# Minibinder substitutions against a heterokaryon incompatibility domain protein

The target was a heterokaryon incompatibility domain-containing protein from Sordariomycetes.

Target sequence: MRLVNALTYQIHEFLDHSVEDYAILSHTWDEEECTLRDMSGPDVELQKGYTKIKFCCEQAIADGLNWVWVDTCCIDKTSTAELSEAINSMFRWYSNAKVCYAYLADVIDKDEFASSRWFTRGWTLQELIAPKAIRFYSYDWNLLGSKAELKGVL

Starting binder: GKKDDDDDDFARQLIAALKEILKKNRKLLKKSKPTFTSEDVVDLIESIVTGEDPDSLEKFNKKVKAVFFKSLRKKKGNSGFTPLDLFDFMR

Predicted structure:
Amino acid sequence: MRLVNALTYQIHEFLDHSVEDYAILSHTWDEEECTLRDMSGPDVELQKGYTKIKFCCEQAIADGLNWVWVDTCCIDKTSTAELSEAINSMFRWYSNAKVCYAYLADVIDKDEFASSRWFTRGWTLQELIAPKAIRFYSYDWNLLGSKAELKGVL
Amino acid sequence: GKKDDDDDDFARQLIAALKEILKKNRKLLKKSKPTFTSEDVVDLIESIVTGEDPDSLEKFNKKVKAVFFKSLRKKKGNSGFTPLDLFDFMR
């Protein structure tokens, strides 16, 4: 399992049983995402997908976590073997995360929450039910709410 | 208070979105045994919120994924279906 160091933005490889505490990103893909190759290359901060990784890392540090998982840069999508492993392991990776950050790039405020593209993804169910803690963020990374708030409504 | 109303509105929107996601997945599971009812949706939402039965949630998710992947293979209609196709199509 690869993780991003939230202070250095360097990718580190771990055995699943030896992973340190980490945050995990849940997001909808845009046309250009920061890839595994981009993370080890020069000028990563010039990549269009960098902003999501930067905010995810900054939020993780604020939460006392040194590691983040982001599918676009932690999985080598050119490897059929890694993609197969990821498809089989992602429920466990979301379950083992300390917190999931759900980034809703198309949401300005709470009124637009339910209409987000995030809810239309095939992976949405898994990423909603697997994490013990999930927090939802607007396009500008303001906290909208959390799964824990559902206890007050049921 | 206004803050209390805003918090309730978020939670109600998330519950509604979750119910719609589960109803969609229930339709995919209609041909599977055991049958999945509207009462099962309510029980599943309670399990998701409480987190008290993580193994049951994982088993449910595996069933949904298996049915969804089988449906995608039929739509694509070939043996050239790859792990990348599964990963990207669900994203």
């Amino acid at each position: 399992m690869r993780l991003v160091n939230a202070l250095t933005y360097q990718i580190h490889e771990f055995l699943d049983h030896s992973v340190e505490d980490y945050a995990i990103l849940s997001h909808t893909w845009d046309e250009e995402e920061c890839t595994l190759r981009d993370m080890s290359g020069p000028d990563v901060e010039l990549q269009k997908g960098y902003t999501k990784i930067k905010f995810c890392c900054e939020q993780a540090i604020a939460d006392g976590l040194n590691w983040v998982w982001v599918d676009t840069c932690c999985i080598d999508k050119t490897s059929t073997a890694e993609l197969s492993e990821a498809i089989n392991s992602m429920f466990r990776w979301y379950s083992n995360a300390k917190v999931c950050y759900a980034y809703l790039a198309d949401v300005i405020d709470k009124d637009e929450f339910a209409s987000s593209r995030w809810f239309t993804r095939g992976w949405t169910l898994q990423e909603l039910i697997a994490p013990k803690a999930i927090r939802f963020y607007s396009y500008d990374w303001n906290l909208l709410g959390s799964k824990a708030e559902l206890k007050g409504v049921l | 208070g206004k803050k209390d109303d805003d918090d309730d509105d978020f939670a109600r929107q998330l519950i509604a979105a979750l119910k719609e996601i589960l109803k969609k997945n229930r339709k995919l599971l209609k041909k599977s045994k055991p049958t999945f009812t509207s009462e099962d949706v309510v029980d599943l939402i309670e399990s998701i919120v409480t987190g008290e039965d993580p193994d049951s949630l994982e088993k449910f998710n595996k069933k949904v994924k298996a049915v969804f992947f089988k449906s995608l293979r039929k739509k694509k209609g070939n043996s050239g279906f790859t792990p990348l196709d599964l990963f990207d199509f669900m994203r």

All structures and effects here were computed by comparing predicted interfaces, and none was measured.

## Helix 4 and the tail

Round 1 made Leu57Ile/Phe87Tyr in the binder. Leu57 only grazed the target, while Phe87 sat against target Trp29, Ile75, Lys77, Leu83, Ile87 and Met90. Predicted affinity was much lower, and no reliable binding arrangement emerged, so contacts could not explain the loss.

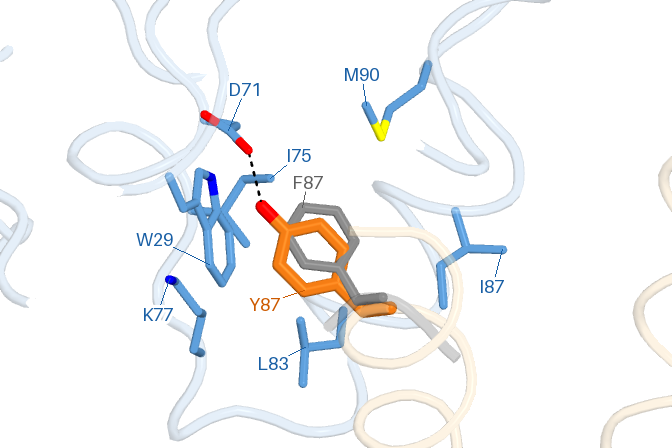
Phe87Tyr near target Trp29, Leu83 and Met90, with the old side chain gray, the new one orange and target residues blue. Throughout, dashed lines are the polar contacts of just the one model drawn; the description keeps to bonds found in a majority of the models.

Round 2 applied Val64Leu/Phe87Lys to the starting binder, whose Val64 touched target Leu125. Predicted affinity was again far lower, with no trustworthy placement. A charged lysine plausibly suited Phe87's largely hydrophobic pocket poorly, though it was not tested alone.

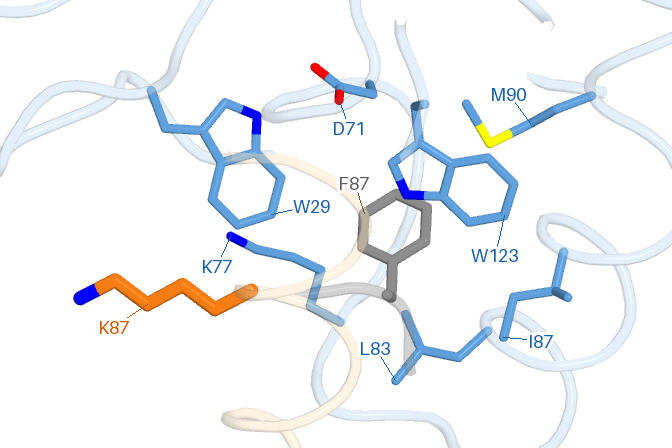
Phe87Lys overlaid on the earlier pose, near target Trp29, Leu83 and Trp123.

Round 3 tried Gln13Lys/Ile48Val/Arg91Gln. Gln13 hydrogen-bonded to the target backbone at Lys110 and Ala114, Ile48 touched target Ile129, and Arg91 formed salt bridges with target Asp71 and Glu127. Predicted affinity came out lower, so the starting binder remained the parent sequence. Lys13 paired with target Asp111, Val48 kept its contact, and Gln91 traded salt bridges for hydrogen bonds. No single cause stood out.

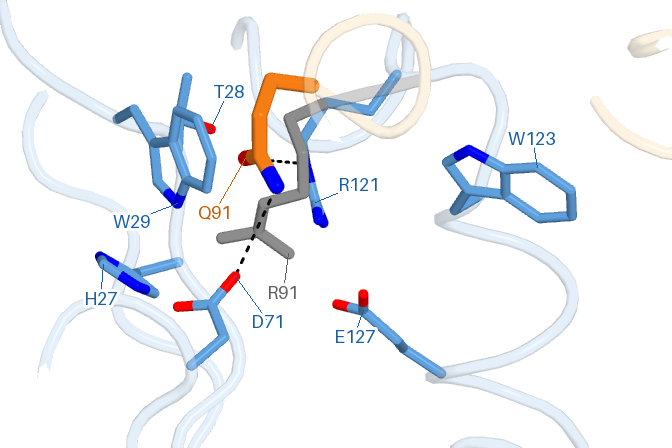
Arg91Gln among target Trp29, Asp71, Arg121 and Glu127.

## The central patch and the helix 1 face

Round 4 introduced Ile21Leu/Val49Ala/Asn61Trp. Ile21 touched target Leu125, Val49 met target Leu150, Lys151 and Leu154, and Asn61 lay against target Phe91 and hydrogen-bonded to its Gln126. Predicted affinity was higher, and this became the parent sequence. Trp61 kept those interactions and also covered target Trp123 and Leu125, while Leu21 held its contact and Ala49 retained only target Leu150. The indole's broad nonpolar surface was a plausible, unisolated source of the gain.

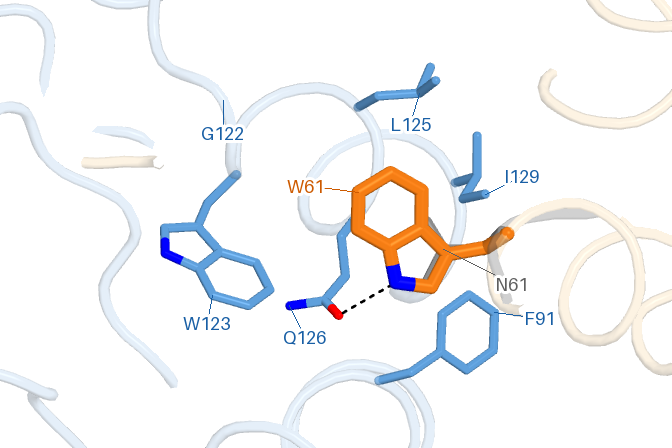
Asn61Trp beside target Phe91, Trp123, Leu125 and Gln126.

Round 5 tested Phe10Met/Ile48Val. Phe10 rested on target Phe113, Phe136 and the Leu144–Ser146 strand, and Ile48 on target Ile129. The pair gave lower predicted affinity and was dropped. Met10 lost target Ser146 and reached its Lys110, perhaps fitting less snugly than a flat ring. However, Ile48Val had also featured in round 3 and could have contributed to both losses.

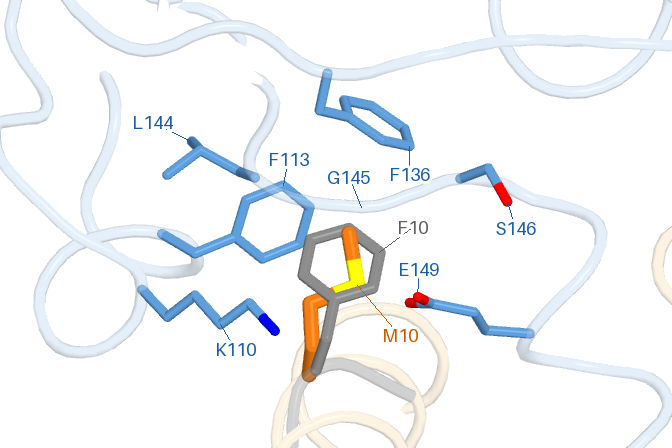
Phe10Met near target Lys110, Phe113, Phe136 and Leu144.

Round 6 combined Pro54His/Arg91Gln. Pro54, in helix 3, had no persistent target contact, and in this parent Arg91 merely leaned on target Trp29. With higher predicted affinity, the variant took over as the parent sequence. His54 reached target Phe91 and the backbone of target Ala130, while Gln91 hydrogen-bonded to target Asp71 and Arg121. Unlike in round 3, the arginine had no salt bridges to lose, which may explain the different result.

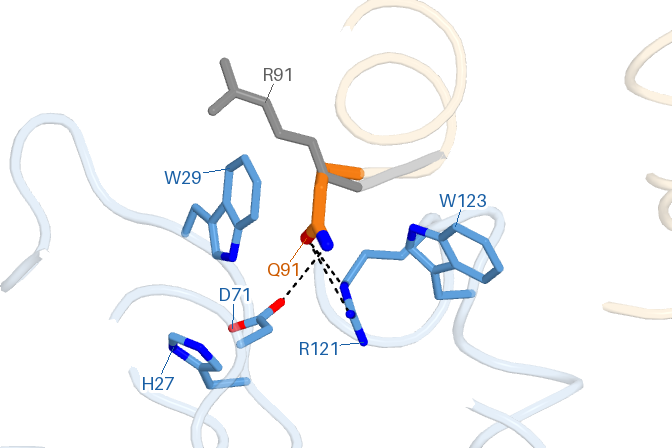
Arg91Gln with target Trp29, Asp71, Arg121 and Trp123.

Round 7 made Phe10Leu/Thr50Tyr, changing the ring on the target's Phe113/Phe136 patch and a helix 2 residue that brushed target Lys151. Predicted affinity was lower, and the parent stood. Tyr50 lay against target Lys151 and Leu154, but Leu10 lost target Phe136 and Ser146, again suggesting that an aliphatic side chain filled this site less well.

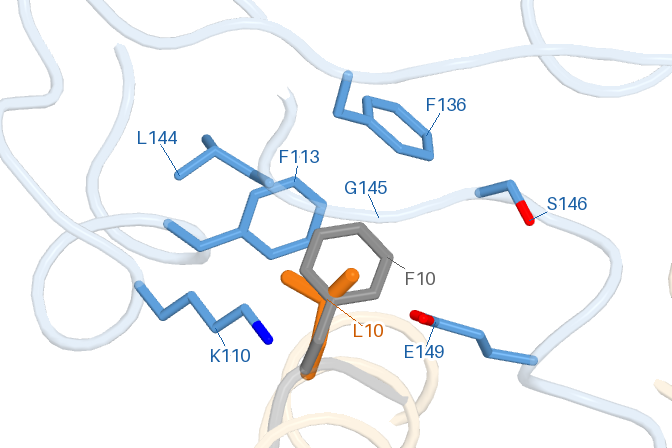
Phe10Leu near target Phe113, Phe136 and Ser146.

Round 8 brought Phe10Val/Leu14Glu/Glu46Pro. Leu14 shared Phe10's patch and also touched target Phe119 and Leu150, whereas Glu46 hardly reached target Leu154. The variant was rejected with much lower predicted affinity. Neither Val10 nor Glu14 held a lasting contact, probably because one was too short and the other charged. Pro46 touched target Lys151 but may have distorted helix 2.

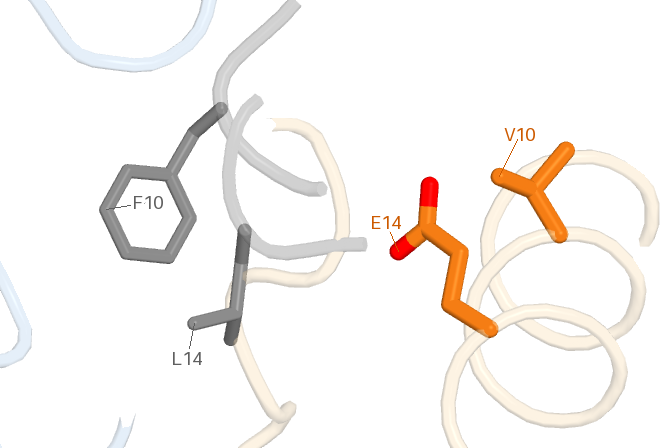
Leu14Glu and Phe10Val in an overlay of the binders, with no target residues drawn.

## Around target Trp123 and Leu125

Round 9 paired Leu22Pro/Met90Gln. Leu22 touched target Leu125, and Met90 lay on target Gly122 and Trp123, bonding backbone to backbone. Predicted affinity was far lower than the parent's. Pro22 lost its contact, and Gln90 stayed in place but no longer hydrogen-bonded to target Trp123. Proline, lacking a backbone NH, may also have disrupted helix 1.

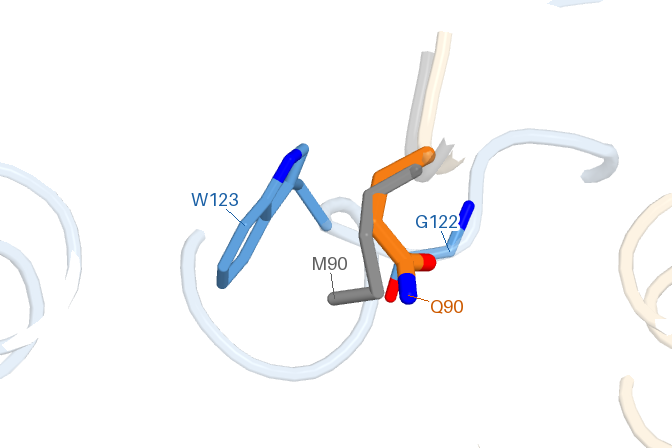
Met90Gln against target Gly122 and Trp123.

Round 10 tried Ile45Met/Lys65Leu/Phe69Met. Ile45 skimmed target Leu154, Lys65 touched target Trp123 and hydrogen-bonded to the backbone of target Ile87, and Phe69 also met that isoleucine. Predicted affinity was essentially unchanged, so the parent was kept. Met45 settled onto target Leu154, while Leu65 lost the hydrogen bond and Met69 disengaged. These effects were either small or offset one another.

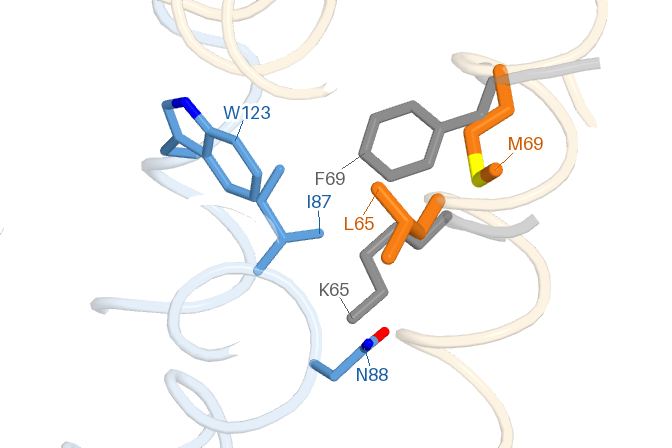
Lys65Leu and Phe69Met near target Ile87, Asn88 and Trp123.

Round 11 tested Leu14Tyr/Leu22Ile/Gln91Leu, replacing the leucines on the target's phenylalanine patch and Leu125, and the glutamine bonded to its Asp71 and Arg121. Much lower predicted affinity ruled the set out. Tyr14 exchanged target Phe119 for Leu128, Ile22 lost contact, and Leu91 kept its packing but could form no side-chain hydrogen bonds. Crowding at position 14 and unpartnered polar groups near position 91 were both possible causes.

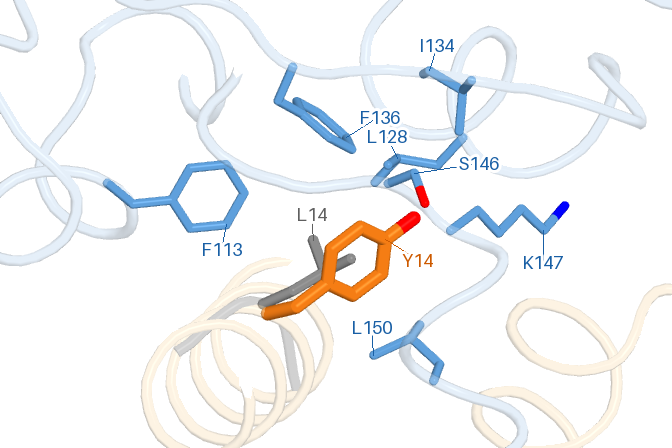
Leu14Tyr among target Phe113, Leu128, Phe136 and Leu150.

## Helices 2 and 4

Round 12 made Glu46Tyr/Ala49Glu, where Glu46 had little contact with target Leu154 and Ala49 sat on target Leu150. Predicted affinity was sharply lower, and neither substitution was retained. Tyr46 remained peripheral, while Glu49 pressed against target Leu150 and Lys151 without a salt bridge. An uncompensated charge beside a leucine may have been costly.

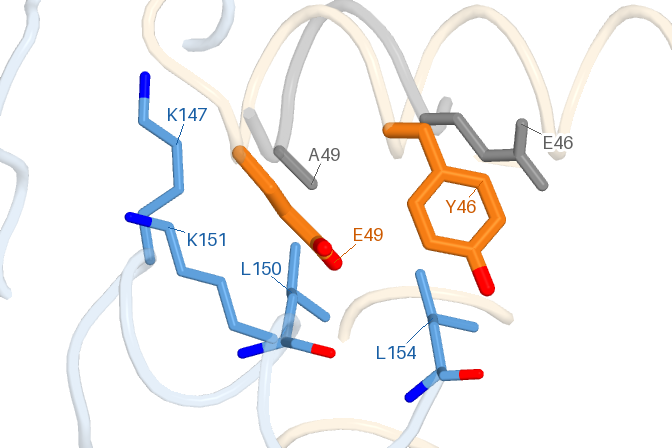
Ala49Glu and Glu46Tyr near target Leu150, Lys151 and Leu154.

Round 13 introduced Pro34Val/Leu86Phe. Pro34 lay in a loop without regular target contact, and Leu86 touched target Ile87. The result was higher predicted affinity and a new parent sequence. Phe86 bridged target Ile87 and Trp123, while Val34 stayed unengaged. The added aromatic packing was the likelier explanation, although an indirect loop effect remained possible.

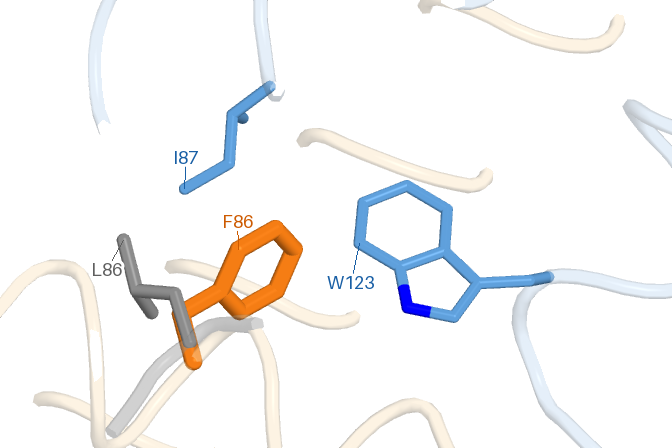
Leu86Phe beside target Ile87 and Trp123.

## Helix 1 and the interface margins

Round 14 applied Leu14Lys/Leu57Met/Pro83Ala. Leu14 contacted target Phe113, Phe136 and Leu150, Leu57 met target Ile129, and Pro83 rested on target Thr80 and Leu83. Predicted affinity was far lower, leaving the parent in place. The binder shifted, Lys14 touched only target Leu128, and Met57 and Ala83 kept just glancing contacts. As in round 8, the hydrophobic patch appeared to reject a charge.

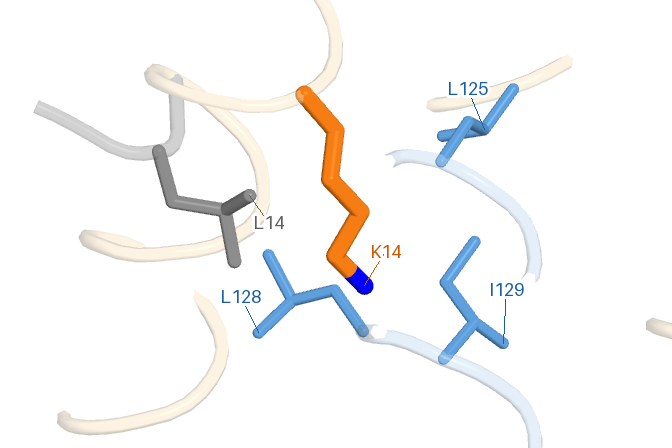
Leu14Lys in an overlay of the binders, near target Leu125, Leu128 and Ile129.

Round 15 tried Ile15Leu/Phe87Tyr. Ile15 touched target Leu150, Val153 and Leu154, and Phe87 occupied its pocket by target Trp29. Predicted affinity hardly moved, and the parent stayed. Leu15 kept the same partners. Tyr87 hydrogen-bonded to target Asp71 as Gln91 lost its own bond there, perhaps an even trade. Tyrosine could therefore fit, so round 1's loss may have reflected Leu57Ile or the earlier background.

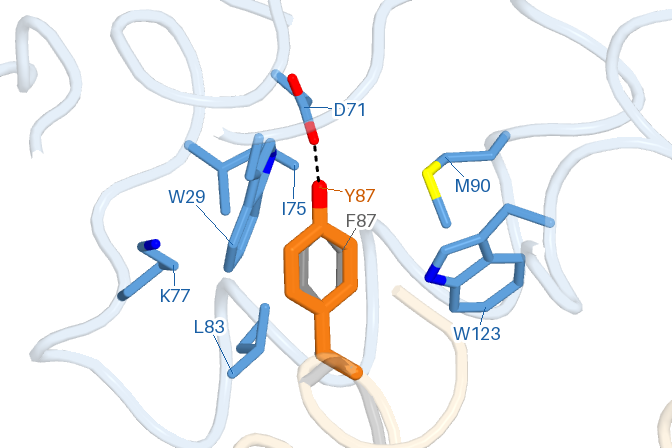
Phe87Tyr with target Trp29, Asp71, Met90 and Trp123.

Round 16 tested Asp7Ala/Gln13Lys. Asp7 lay near the like-charged target Glu149, and Gln13 hydrogen-bonded to the backbone of target Lys110. Predicted affinity stayed about level, so neither was adopted. Ala7 removed the repulsion, and Lys13 swapped the hydrogen bond for a salt bridge to target Asp111. Water may have weakened these charge effects.

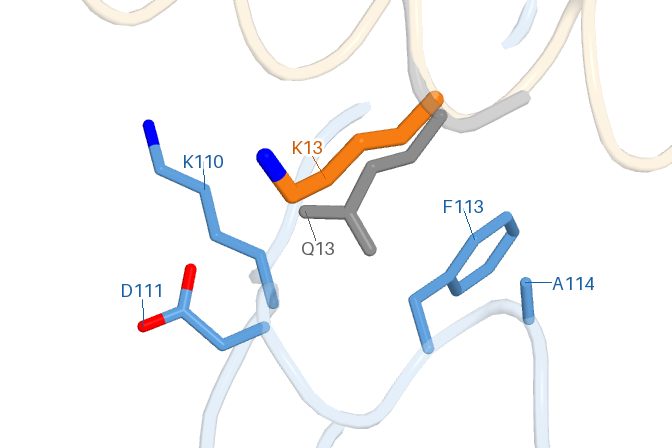
Gln13Lys near target Lys110 and Asp111.

Round 17 combined Gln13Lys/Ser79Glu, changing the same glutamine and a loop serine with no stable target contact. Predicted affinity again matched the parent's, which was retained. Lys13 paired with target Asp111 and Glu79 found no partner, reinforcing the impression that this salt bridge added little.

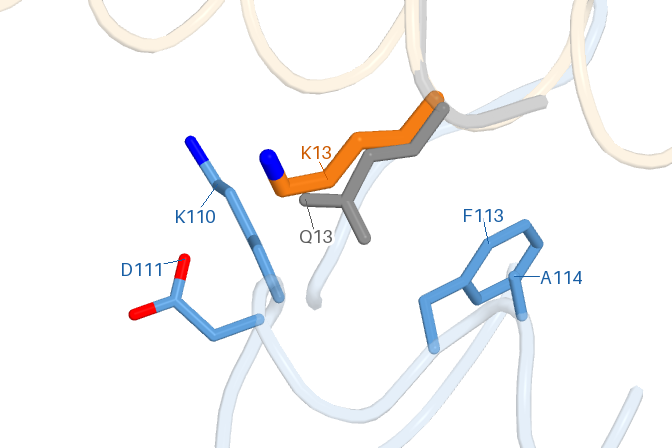
Gln13Lys alongside target Lys110, Asp111 and Phe113.

## What the target favors

The best design came from round 13 and carried Ile21Leu/Pro34Val/Val49Ala/Pro54His/Asn61Trp/Leu86Phe/Arg91Gln. Its interface was confidently modelled, and its predicted affinity was much higher than the starting binder's.

Final binder: GKKDDDDDDFARQLIAALKELLKKNRKLLKKSKVTFTSEDVVDLIESIATGEDHDSLEKFWKKVKAVFFKSLRKKKGNSGFTPLDFFDFMQ

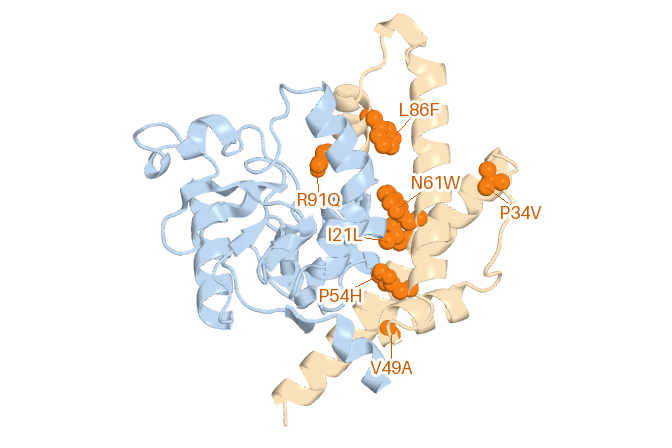
The final complex, with the target pale blue, the binder pale orange and substituted side chains as orange spheres.

The predictions favored broad hydrophobic coverage. On binder helix 1, that meant Phe10 and Leu14 against target Phe113 and Phe136, with aliphatic residues at 15, 21 and 22 along the same face. On helix 2, it meant Ile48 on target Ile129 and a small nonpolar residue at 49. Around target Trp123, the preferred binder residues were aromatic Trp61 and Phe86, Phe or Tyr at 87, and Met90. Polar groups suited sites with hydrogen-bond partners, as for the binder's His54 and Gln91.

The predictions argued against charges at binder positions 14, 49 and 87, smaller or more flexible residues at 10, a bulky ring at 14, and prolines at helical positions 22 and 46. A salt bridge from position 13 offered no predicted gain. Because substitutions always came in groups, each single-position preference remains an inference.